The target is phosphatase NudJ.

Target sequence: MNEETWAPHVTVAAIVERDGRFLLVEEHTSAGLRLNQPAGHLEAGETLHEAVVRETLEETAHAFTPEALVGVYMTHFGKPGESGATYVRFTYCGSVTVEAQNRALDPDIVRTVWMSVEEMRAASERHRTPLVMRCVDDYLAGKRVPLDFIQTHATAPKAGQGAAPRAGQGAAPRMN

Starting minibinder sequence: RITLFELKYDSYYRKDFAKEVSKETGIDAKEVFLYLNKMIAENEDMDDDEVEDLLKAVREYLKKQQ

The predicted pose of the binder on its target:
Amino acid sequence: MNEETWAPHVTVAAIVERDGRFLLVEEHTSAGLRLNQPAGHLEAGETLHEAVVRETLEETAHAFTPEALVGVYMTHFGKPGESGATYVRFTYCGSVTVEAQNRALDPDIVRTVWMSVEEMRAASERHRTPLVMRCVDDYLAGKRVPLDFIQTHATAPKAGQGAAPRAGQGAAPRMN
Amino acid sequence: RITLFELKYDSYYRKDFAKEVSKETGIDAKEVFLYLNKMIAENEDMDDDEVEDLLKAVREYLKKQQ
């Protein structure tokens, strides 16, 4: 990461419990197939709430309704002596409604799956990161912050909203 | 500029690349994504300075395949 362009990656994630099971995605990663909550980057022009609704739709074809914030989690990656990367994850909980039946999922998503806590614990080596289980544990412990704790002060919407951030503008890639 | 770590760890960048190349070539975005994963795996020793060169090479190769 370039020191002049360093910024943390702001991400969102959705915890959805239904009948004692949690909604997860199985995704392609550099380390193989891994399980995660529906999750992804905040994009330019979005609120955090809008980002988590968008990511859940893109990754699961489910319409997510946020109900509370479970927690905010920071993870620092990198080898000793390197700048590395910092991720800030805003984990919401809520519910999903009728799935969009014909929506294609994002390219990295293999499938959605509903897992019990016991199944998730048994599969811990397949989790994307330790935060996958930590977020569920916090949810089960009843950690809830009201949605209005997060406030977005209005600004003019950007033209081209929805474009991915670029590395040259921060820690992100210069692919455009 | 992205680092090799970010390219490998964070599918965000690989998904963005795959969608852009898919629009340019007509190749399915999942196919582009998986091809990029393969090329990254074959170039694990590259420096951060080489990441942009790899992405350019992948894009140019796939354009030729259409």
């Amino acid at each position: 990461m370039n020191e002049e362009t360093w910024a943390p990656h702001v991400t969102v994630a959705a915890i959805v419990e239904r009948d004692g099971r949690f909604l997860l995605v199985e995704e392609h990663t550099s380390a193989g197939l891994r399980l995660n909550q529906p999750a992804g980057h905040l994009e330019a022009g979005e609120t955090l709430h809008e980002a988590v609704v968008r990511e859940t739709l893109e990754e699961t074809a489910h319409a997510f309704t946020p109900e509370a914030l479970v927690g905010v989690y920071m993870t620092h990656f990198g080898k000793p002596g390197e700048s590395g990367a910092t991720y800030v994850r805003f984990t919401y909980c809520g519910s999903v409604t009728v799935e969009a039946q014909n929506r294609a999922l994002d390219p990295d998503i293999v499938r959605t799956v509903w897992m019990s806590v016991e199944e998730m614990r048994a599969a811990s080596e397949r989790h994307r990161t330790p935060l996958v289980m930590r977020c569920v544990d916090d949810y089960l412990a009843g950690k809830r912050v009201p949605l209005d704790f997060i406030q977005t002060h209005a600004t003019a919407p950007k033209a081209g909203q929805g474009a991915a951030p670029r590395a040259g503008q921060g820690a992100a890639p210069r692919m455009n | 500029r992205i680092t090799l770590f970010e390219l490998k760890y964070d599918s965000y960048y690989r998904k963005d690349f795959a969608k852009e190349v898919s629009k340019e070539t007509g190749i399915d975005a999942k196919e582009v994504f998986l091809y990029l994963n393969k090329m990254i795996a074959e170039n694990e020793d590259m420096d951060d300075d080489e990441v942009e060169d790899l992405l350019k090479a992948v894009r140019e190769y796939l354009k030729k395949q259409q």

All structures and binding outcomes described here were predicted by computation, and none was measured.

## Step 1: Y13L

Modeling suggested that, upon Y13L, the binder lost affinity for the target. Y13, in the binder's second helix, had rested against the target's H9 and hydrogen bonded to it. Leucine, shorter and without a hydroxyl, found no lasting partner. The pose shifted, and the binder's K8 and D10 lost their packing against the target's S30 and H41, respectively. The aromatic ring probably supplied the reach needed to meet H9. The starting design remained the reference, the best design so far.

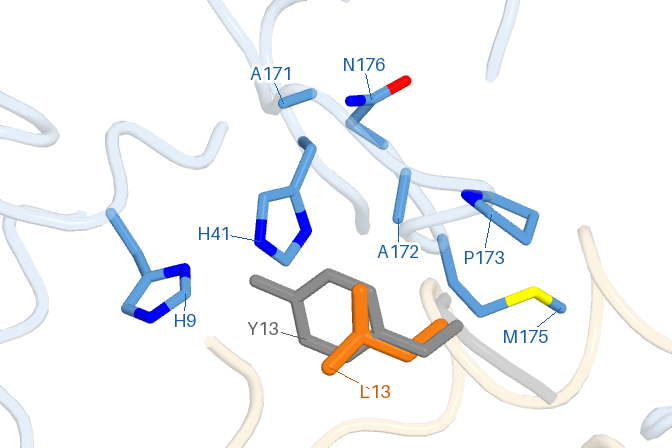
Y13L near the target's H9 and H41, with the old side chain in gray, the new one in orange and target residues in blue. Here and below, any dashes link polar atoms that lie close in one sampled model; only those that persist from model to model count as bonds in the text.

## Step 2: Y12T+F17I

With Y12T+F17I, affinity for the target was expected to decrease. Both positions lay in helix 2. Threonine kept the tyrosine's contact with the target's H41 and even added a hydrogen bond to it, while position 17 had no steady target contact before or after. The contacts therefore did not explain the loss, which could have come from either substitution. Neither was kept.

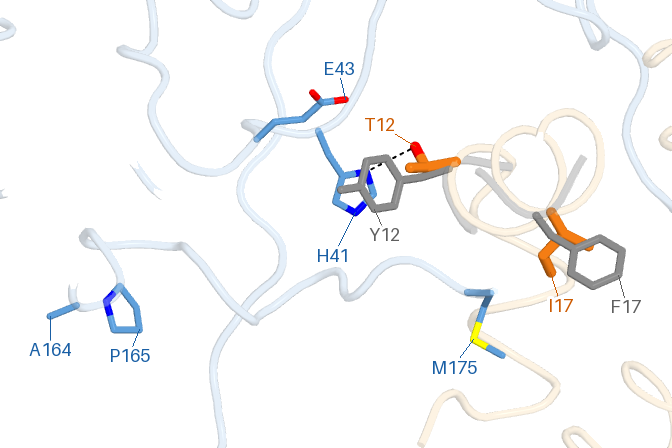
Y12T+F17I, with the target's H41 and E43.

## Step 3: K8R+Y9E

In terms of predicted binding, K8R+Y9E made the binder superior to the reference. At the end of helix 1, Y9 had leaned on the target's F77 and Y87. Glutamate gave up that aromatic packing but kept the backbone hydrogen bond to the target's R128 and added a salt bridge with it. Next door, R8 still lay against the target's S30, though without the lysine's backbone hydrogen bond, and reached E82 for a salt bridge at the price of approaching the positive K79. Better charge pairing plausibly drove the gain, although the two substitutions were not tested separately. Both were carried forward.

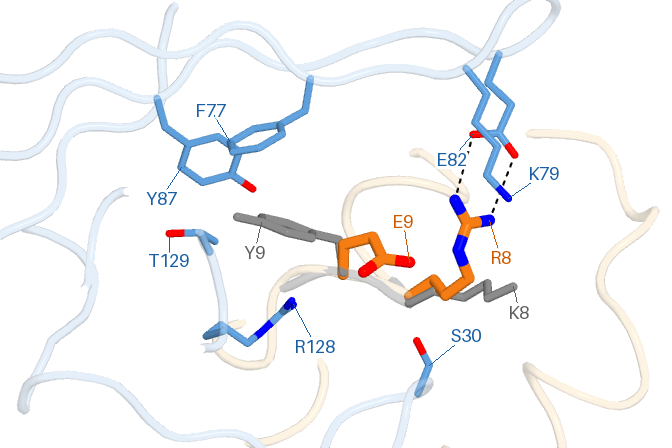
K8R+Y9E among the target's S30, F77, K79, E82, Y87 and R128.

## Step 4: N37L

N37L was likely beneficial for binding, relative to the reference. The asparagine, in helix 3, had only grazed the target's H28, whereas leucine settled against H28, T29 and S30. The binder's R8 also gained a backbone hydrogen bond to S30, while Y12 and Y13 lost contact with the target's E43 and H41, respectively. A nonpolar side chain of this shape seemed to cover the patch better than an amide, which is costlier to strip of water. L37 joined the reference.

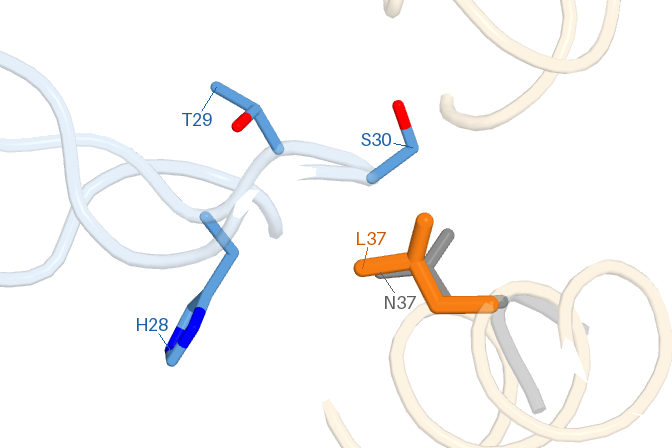
N37L beside the target's H28, T29 and S30.

## Step 5: R14K+A41K

The models indicated that, upon R14K+A41K, the binder gained affinity. Little happened at the substituted positions. In helix 2, R14 had brushed the target's H28, T29 and S30, and K14 made no steady contact; in helix 3, K41 just reached S30, where alanine had had no partner.

The clearer changes lay elsewhere in the binder. K15 gained a salt bridge with the target's E55, A18 met P107 and Y12 returned to E43, though S11 lost its hydrogen bond to D108. Helix 2 may have seated itself better, but neither substitution could be credited alone. Both entered the reference.

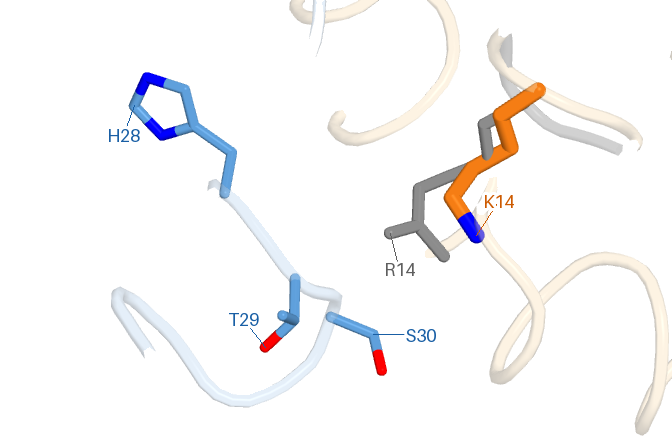
R14K, with the target's H28, T29 and S30.

## Step 6: D10Q+F33H

In the event of D10Q+F33H, affinity was predicted to fall sharply. D10, in the loop between helices 1 and 2, had nestled against the target's H41 and Y87 and hydrogen bonded to both. The longer, neutral glutamine abandoned them and bonded to H9 instead. The pose moved, and the binder's E6 lost its hydrogen bond to H9 and Y13 its packing there. In helix 3, H33 kept the phenylalanine's contacts with the target's H28, P107 and D108. That made position 10 the stronger suspect, without clearing position 33. The pair was dropped.

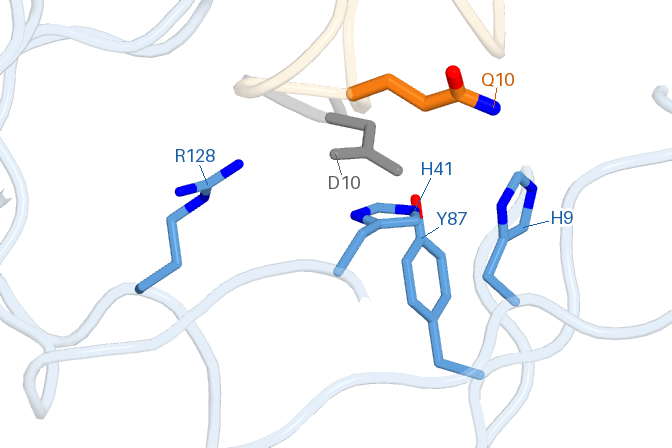
D10Q among the target's H9, H41, Y87 and R128.

## Step 7: F5W+Y12E

As far as target binding went, F5W+Y12E presumably left the binder inferior to the reference. In helix 1, tryptophan lay against the target's F77 and A85 as phenylalanine had. E12 still touched H41, but it placed a negative charge near the target's E43, against which the tyrosine had rested, and near E55. The binder's D10 and Y13 also lost their packing with H41 and H9, respectively. Repulsion was a reasonable explanation, though the bulkier tryptophan may have contributed. The reference stood.

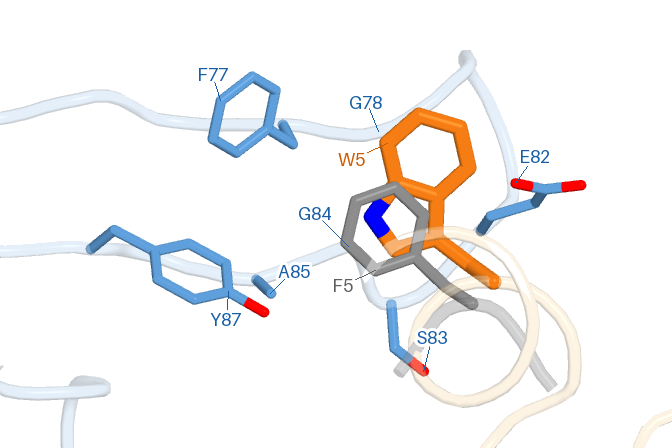
F5W beside the target's F77, A85 and Y87.

## Step 8: D10L+K30V

D10L+K30V was likely very detrimental to binding. The variant could not be placed on the target with confidence, so its contacts were unknown. Leucine could not reproduce the hydrogen bonds from D10 to the target's H41 and Y87, and valine could not supply the one from K30, in helix 3, to the backbone of the target's I109. Either loss might have unseated the binder, and both substitutions were discarded.

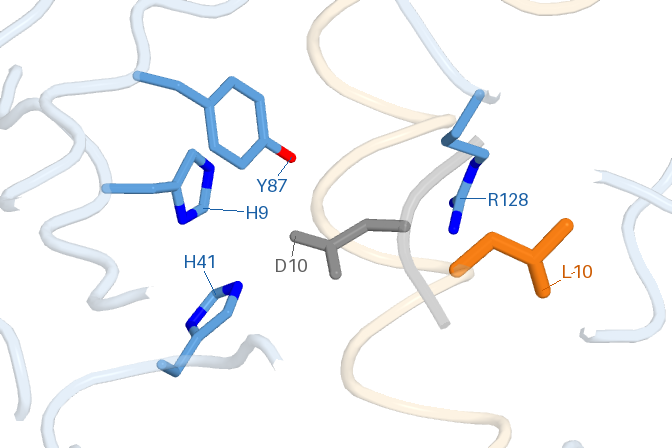
D10L, with the variant laid onto the earlier design's pose, near the target's H9, H41, Y87 and R128.

## Step 9: D28E

Modeling suggested that, upon D28E, the binder retained its affinity. This position, in the loop before helix 3, had no steady target contact with either acid, and the charge was unchanged. The binder's A18 slipped off the target's P107 at no evident cost. D28 stayed in the reference.

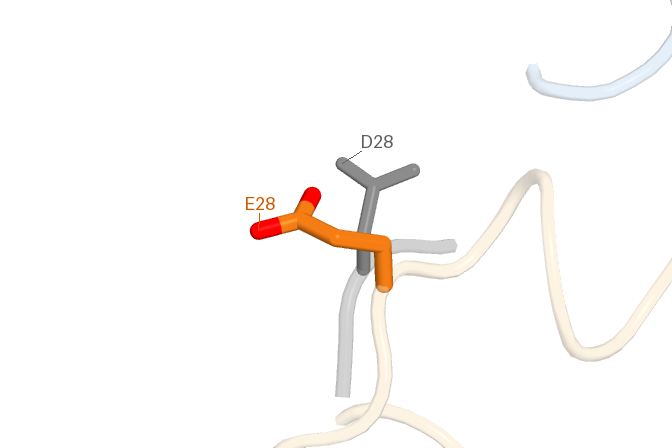
D28E, with no target residue close enough to be drawn.

## Step 10: L62I

With L62I, affinity was expected to stay about the same. Neither side chain engaged the target from this position in helix 4. The contact between the binder's A18 and the target's P107 again disappeared, suggesting that it was marginal. The substitution was not adopted.

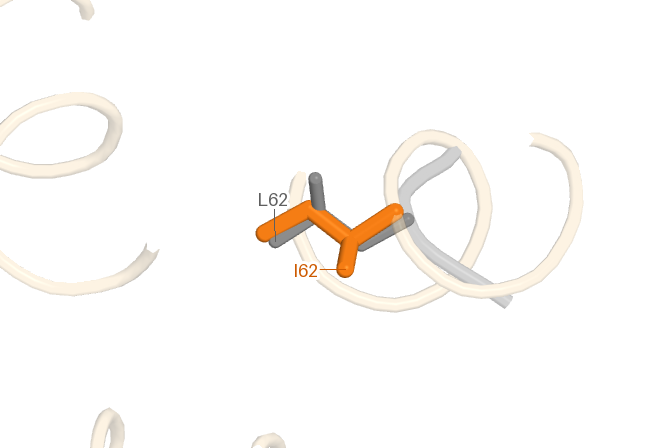
L62I, with no target residue near enough to be shown.

## Step 11: E6R

In terms of predicted binding, E6R made the binder far inferior to the reference. E6, in helix 1, had lain against the target's H9 and hydrogen bonded to it. Arginine still bonded to H9 but leaned on A85 instead, and the pose shifted. The binder's F5 was parted from A85, and D10 lost both its hydrogen bond and its packing with the target's H41. The longer, oppositely charged side chain apparently kept its own bond at the expense of its neighbors. E6 was retained.

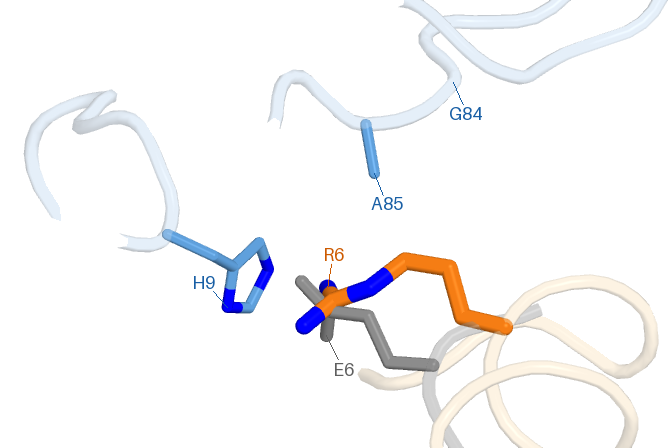
E6R, with the target's H9, G84 and A85.

## Step 12: A18I+L37I

Relative to the reference, A18I+L37I was probably highly detrimental to binding. I18 touched the target's P107 as alanine had, but I37 lost the leucine's hold on T29 and S30. In the shifted pose, the binder's K15 lost its salt bridge with the target's E59 and its packing against D106 and P107, while K30 picked up a hydrogen bond to the P107 backbone. Extra bulk at 18 may have pushed helix 2 away, or isoleucine's branching near the backbone may have fitted poorly at 37. Neither was kept.

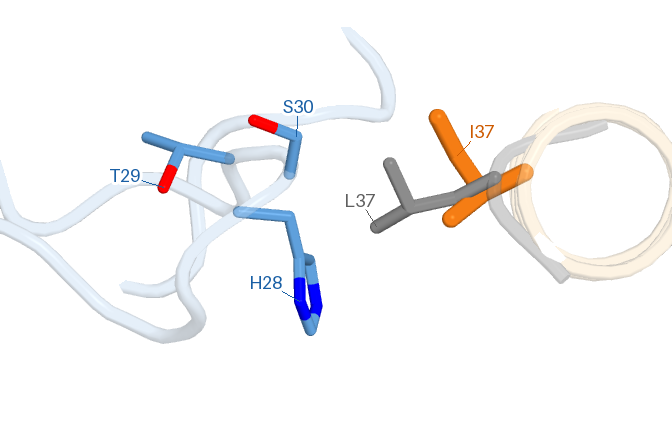
L37I beside the target's H28, T29 and S30.

## Step 13: R1K+R8K

The models indicated that, upon R1K+R8K, the binder held on to its affinity. At the N-terminus, K1 made a backbone hydrogen bond to the target's E4, which arginine had only skimmed. K8 kept the backbone bond to S30 and shed both the salt bridge with E82 and the unfavorable approach to K79. These changes may have canceled out. The result hinted that Y9E had mattered more in step 3, though the accompanying R1K left that uncertain. The reference was unchanged.

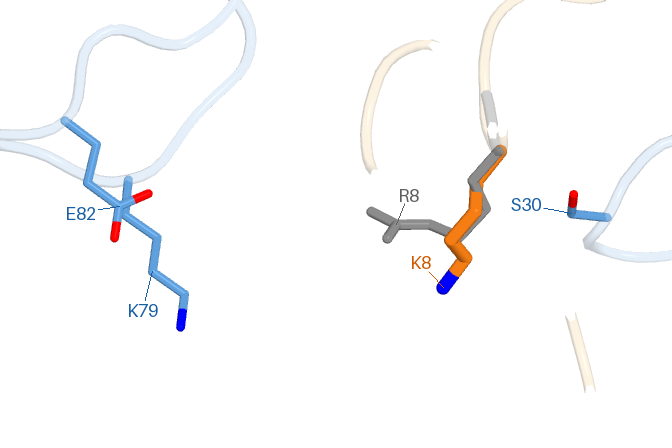
R8K, with the target's S30, K79 and E82.

## Step 14: D10M+Y12N

In the event of D10M+Y12N, affinity was predicted to drop steeply. Methionine left the target's H41 and Y87 and lay against H9. N12 kept contact with H41 and added a hydrogen bond to it, but no longer reached E43. The pose shifted: the binder's S11 gained a bond to the target's R128, but E6 lost its bond to H9, Y13 came off H9 and L37 came off S30. As in steps 6 and 8, losing the short, hydrogen-bonding aspartate was a likely cause, though never an isolated one. The pair was rejected.

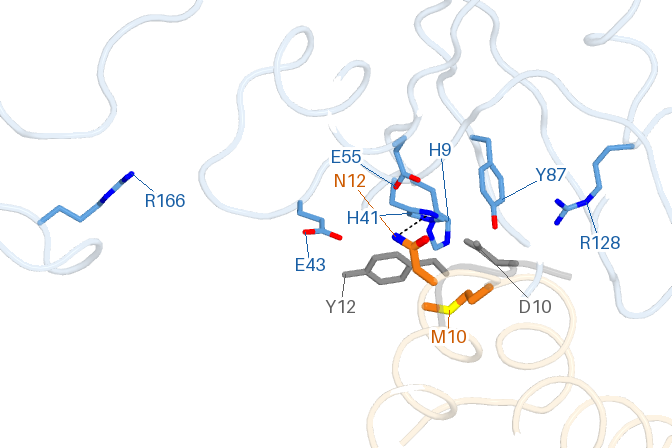
D10M+Y12N among the target's H9, H41, E43 and Y87.

## Step 15: F5Y+Y13D

For binding the target, F5Y+Y13D presumably made the binder much weaker than the reference. Y5 stayed against the target's F77 but lost A85, and D13, like leucine in step 1, failed to engage H9. The binder's D10 and Y12 also lost their packing with H41 and E43, respectively. Removing the ring at 13 again looked costly, although the added hydroxyl at 5 may have shared the blame. Neither substitution was carried forward.

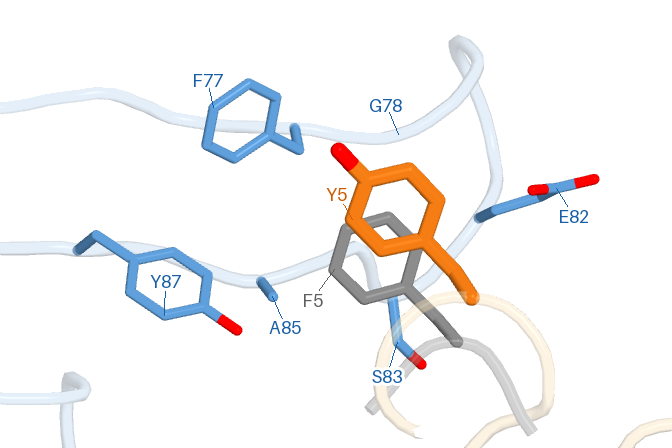
F5Y beside the target's F77, A85 and Y87.

## The best design and what the target favored

The best design was the reference from step 5, carrying K8R+Y9E+R14K+N37L+A41K. It was predicted to bind far better than the starting design, with a confidently modeled interface.

Final sequence: RITLFELREDSYYKKDFAKEVSKETGIDAKEVFLYLLKMIKENEDMDDDEVEDLLKAVREYLKKQQ

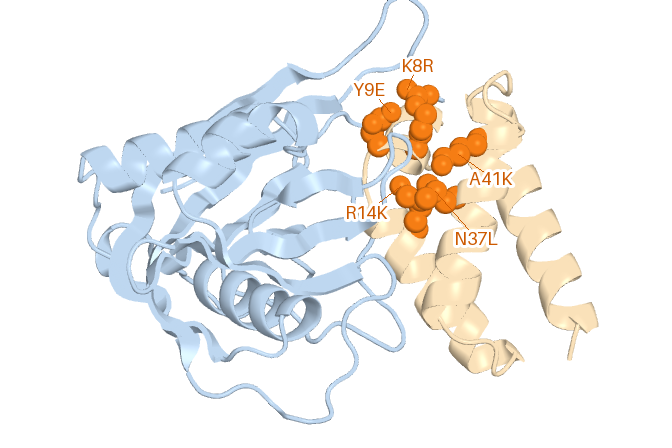
The final complex, with the target in pale blue, the binder in pale orange and the side chains that differ from the start as orange spheres.

The predictions favored a binder built around the target's H9, H41 and Y87: aspartate at binder position 10 to hydrogen bond with H41 and Y87, glutamate at 6 and tyrosine at 13 to meet H9, and tyrosine at 12 to span H41 and E43. The evidence was most direct for 6 and 13, since 10 and 12 were only changed in pairs.

Around this center, the favored design set F5 against the target's F77 and A85, L37 against T29 and S30, and F33 against H28, P107 and D108. Its K15 and K19 faced the acidic patch formed by the target's E55, E59 and D106, though they were never varied, and K30 bonded to the I109 backbone. Glutamate was favored at binder position 9, near the target's R128, although only its backbone bond persisted in the final model. Either arginine or lysine appeared to serve at 8.

The predictions argued against arginine at 6, a smaller nonaromatic residue at 13 and, less directly, any tested replacement of D10, an acid at 12 or isoleucines at 18 and 37 together. Conservative changes away from the interface offered no predicted gain, and a new hydrogen bond was no assurance of one, especially when the binder moved and lost its existing contacts.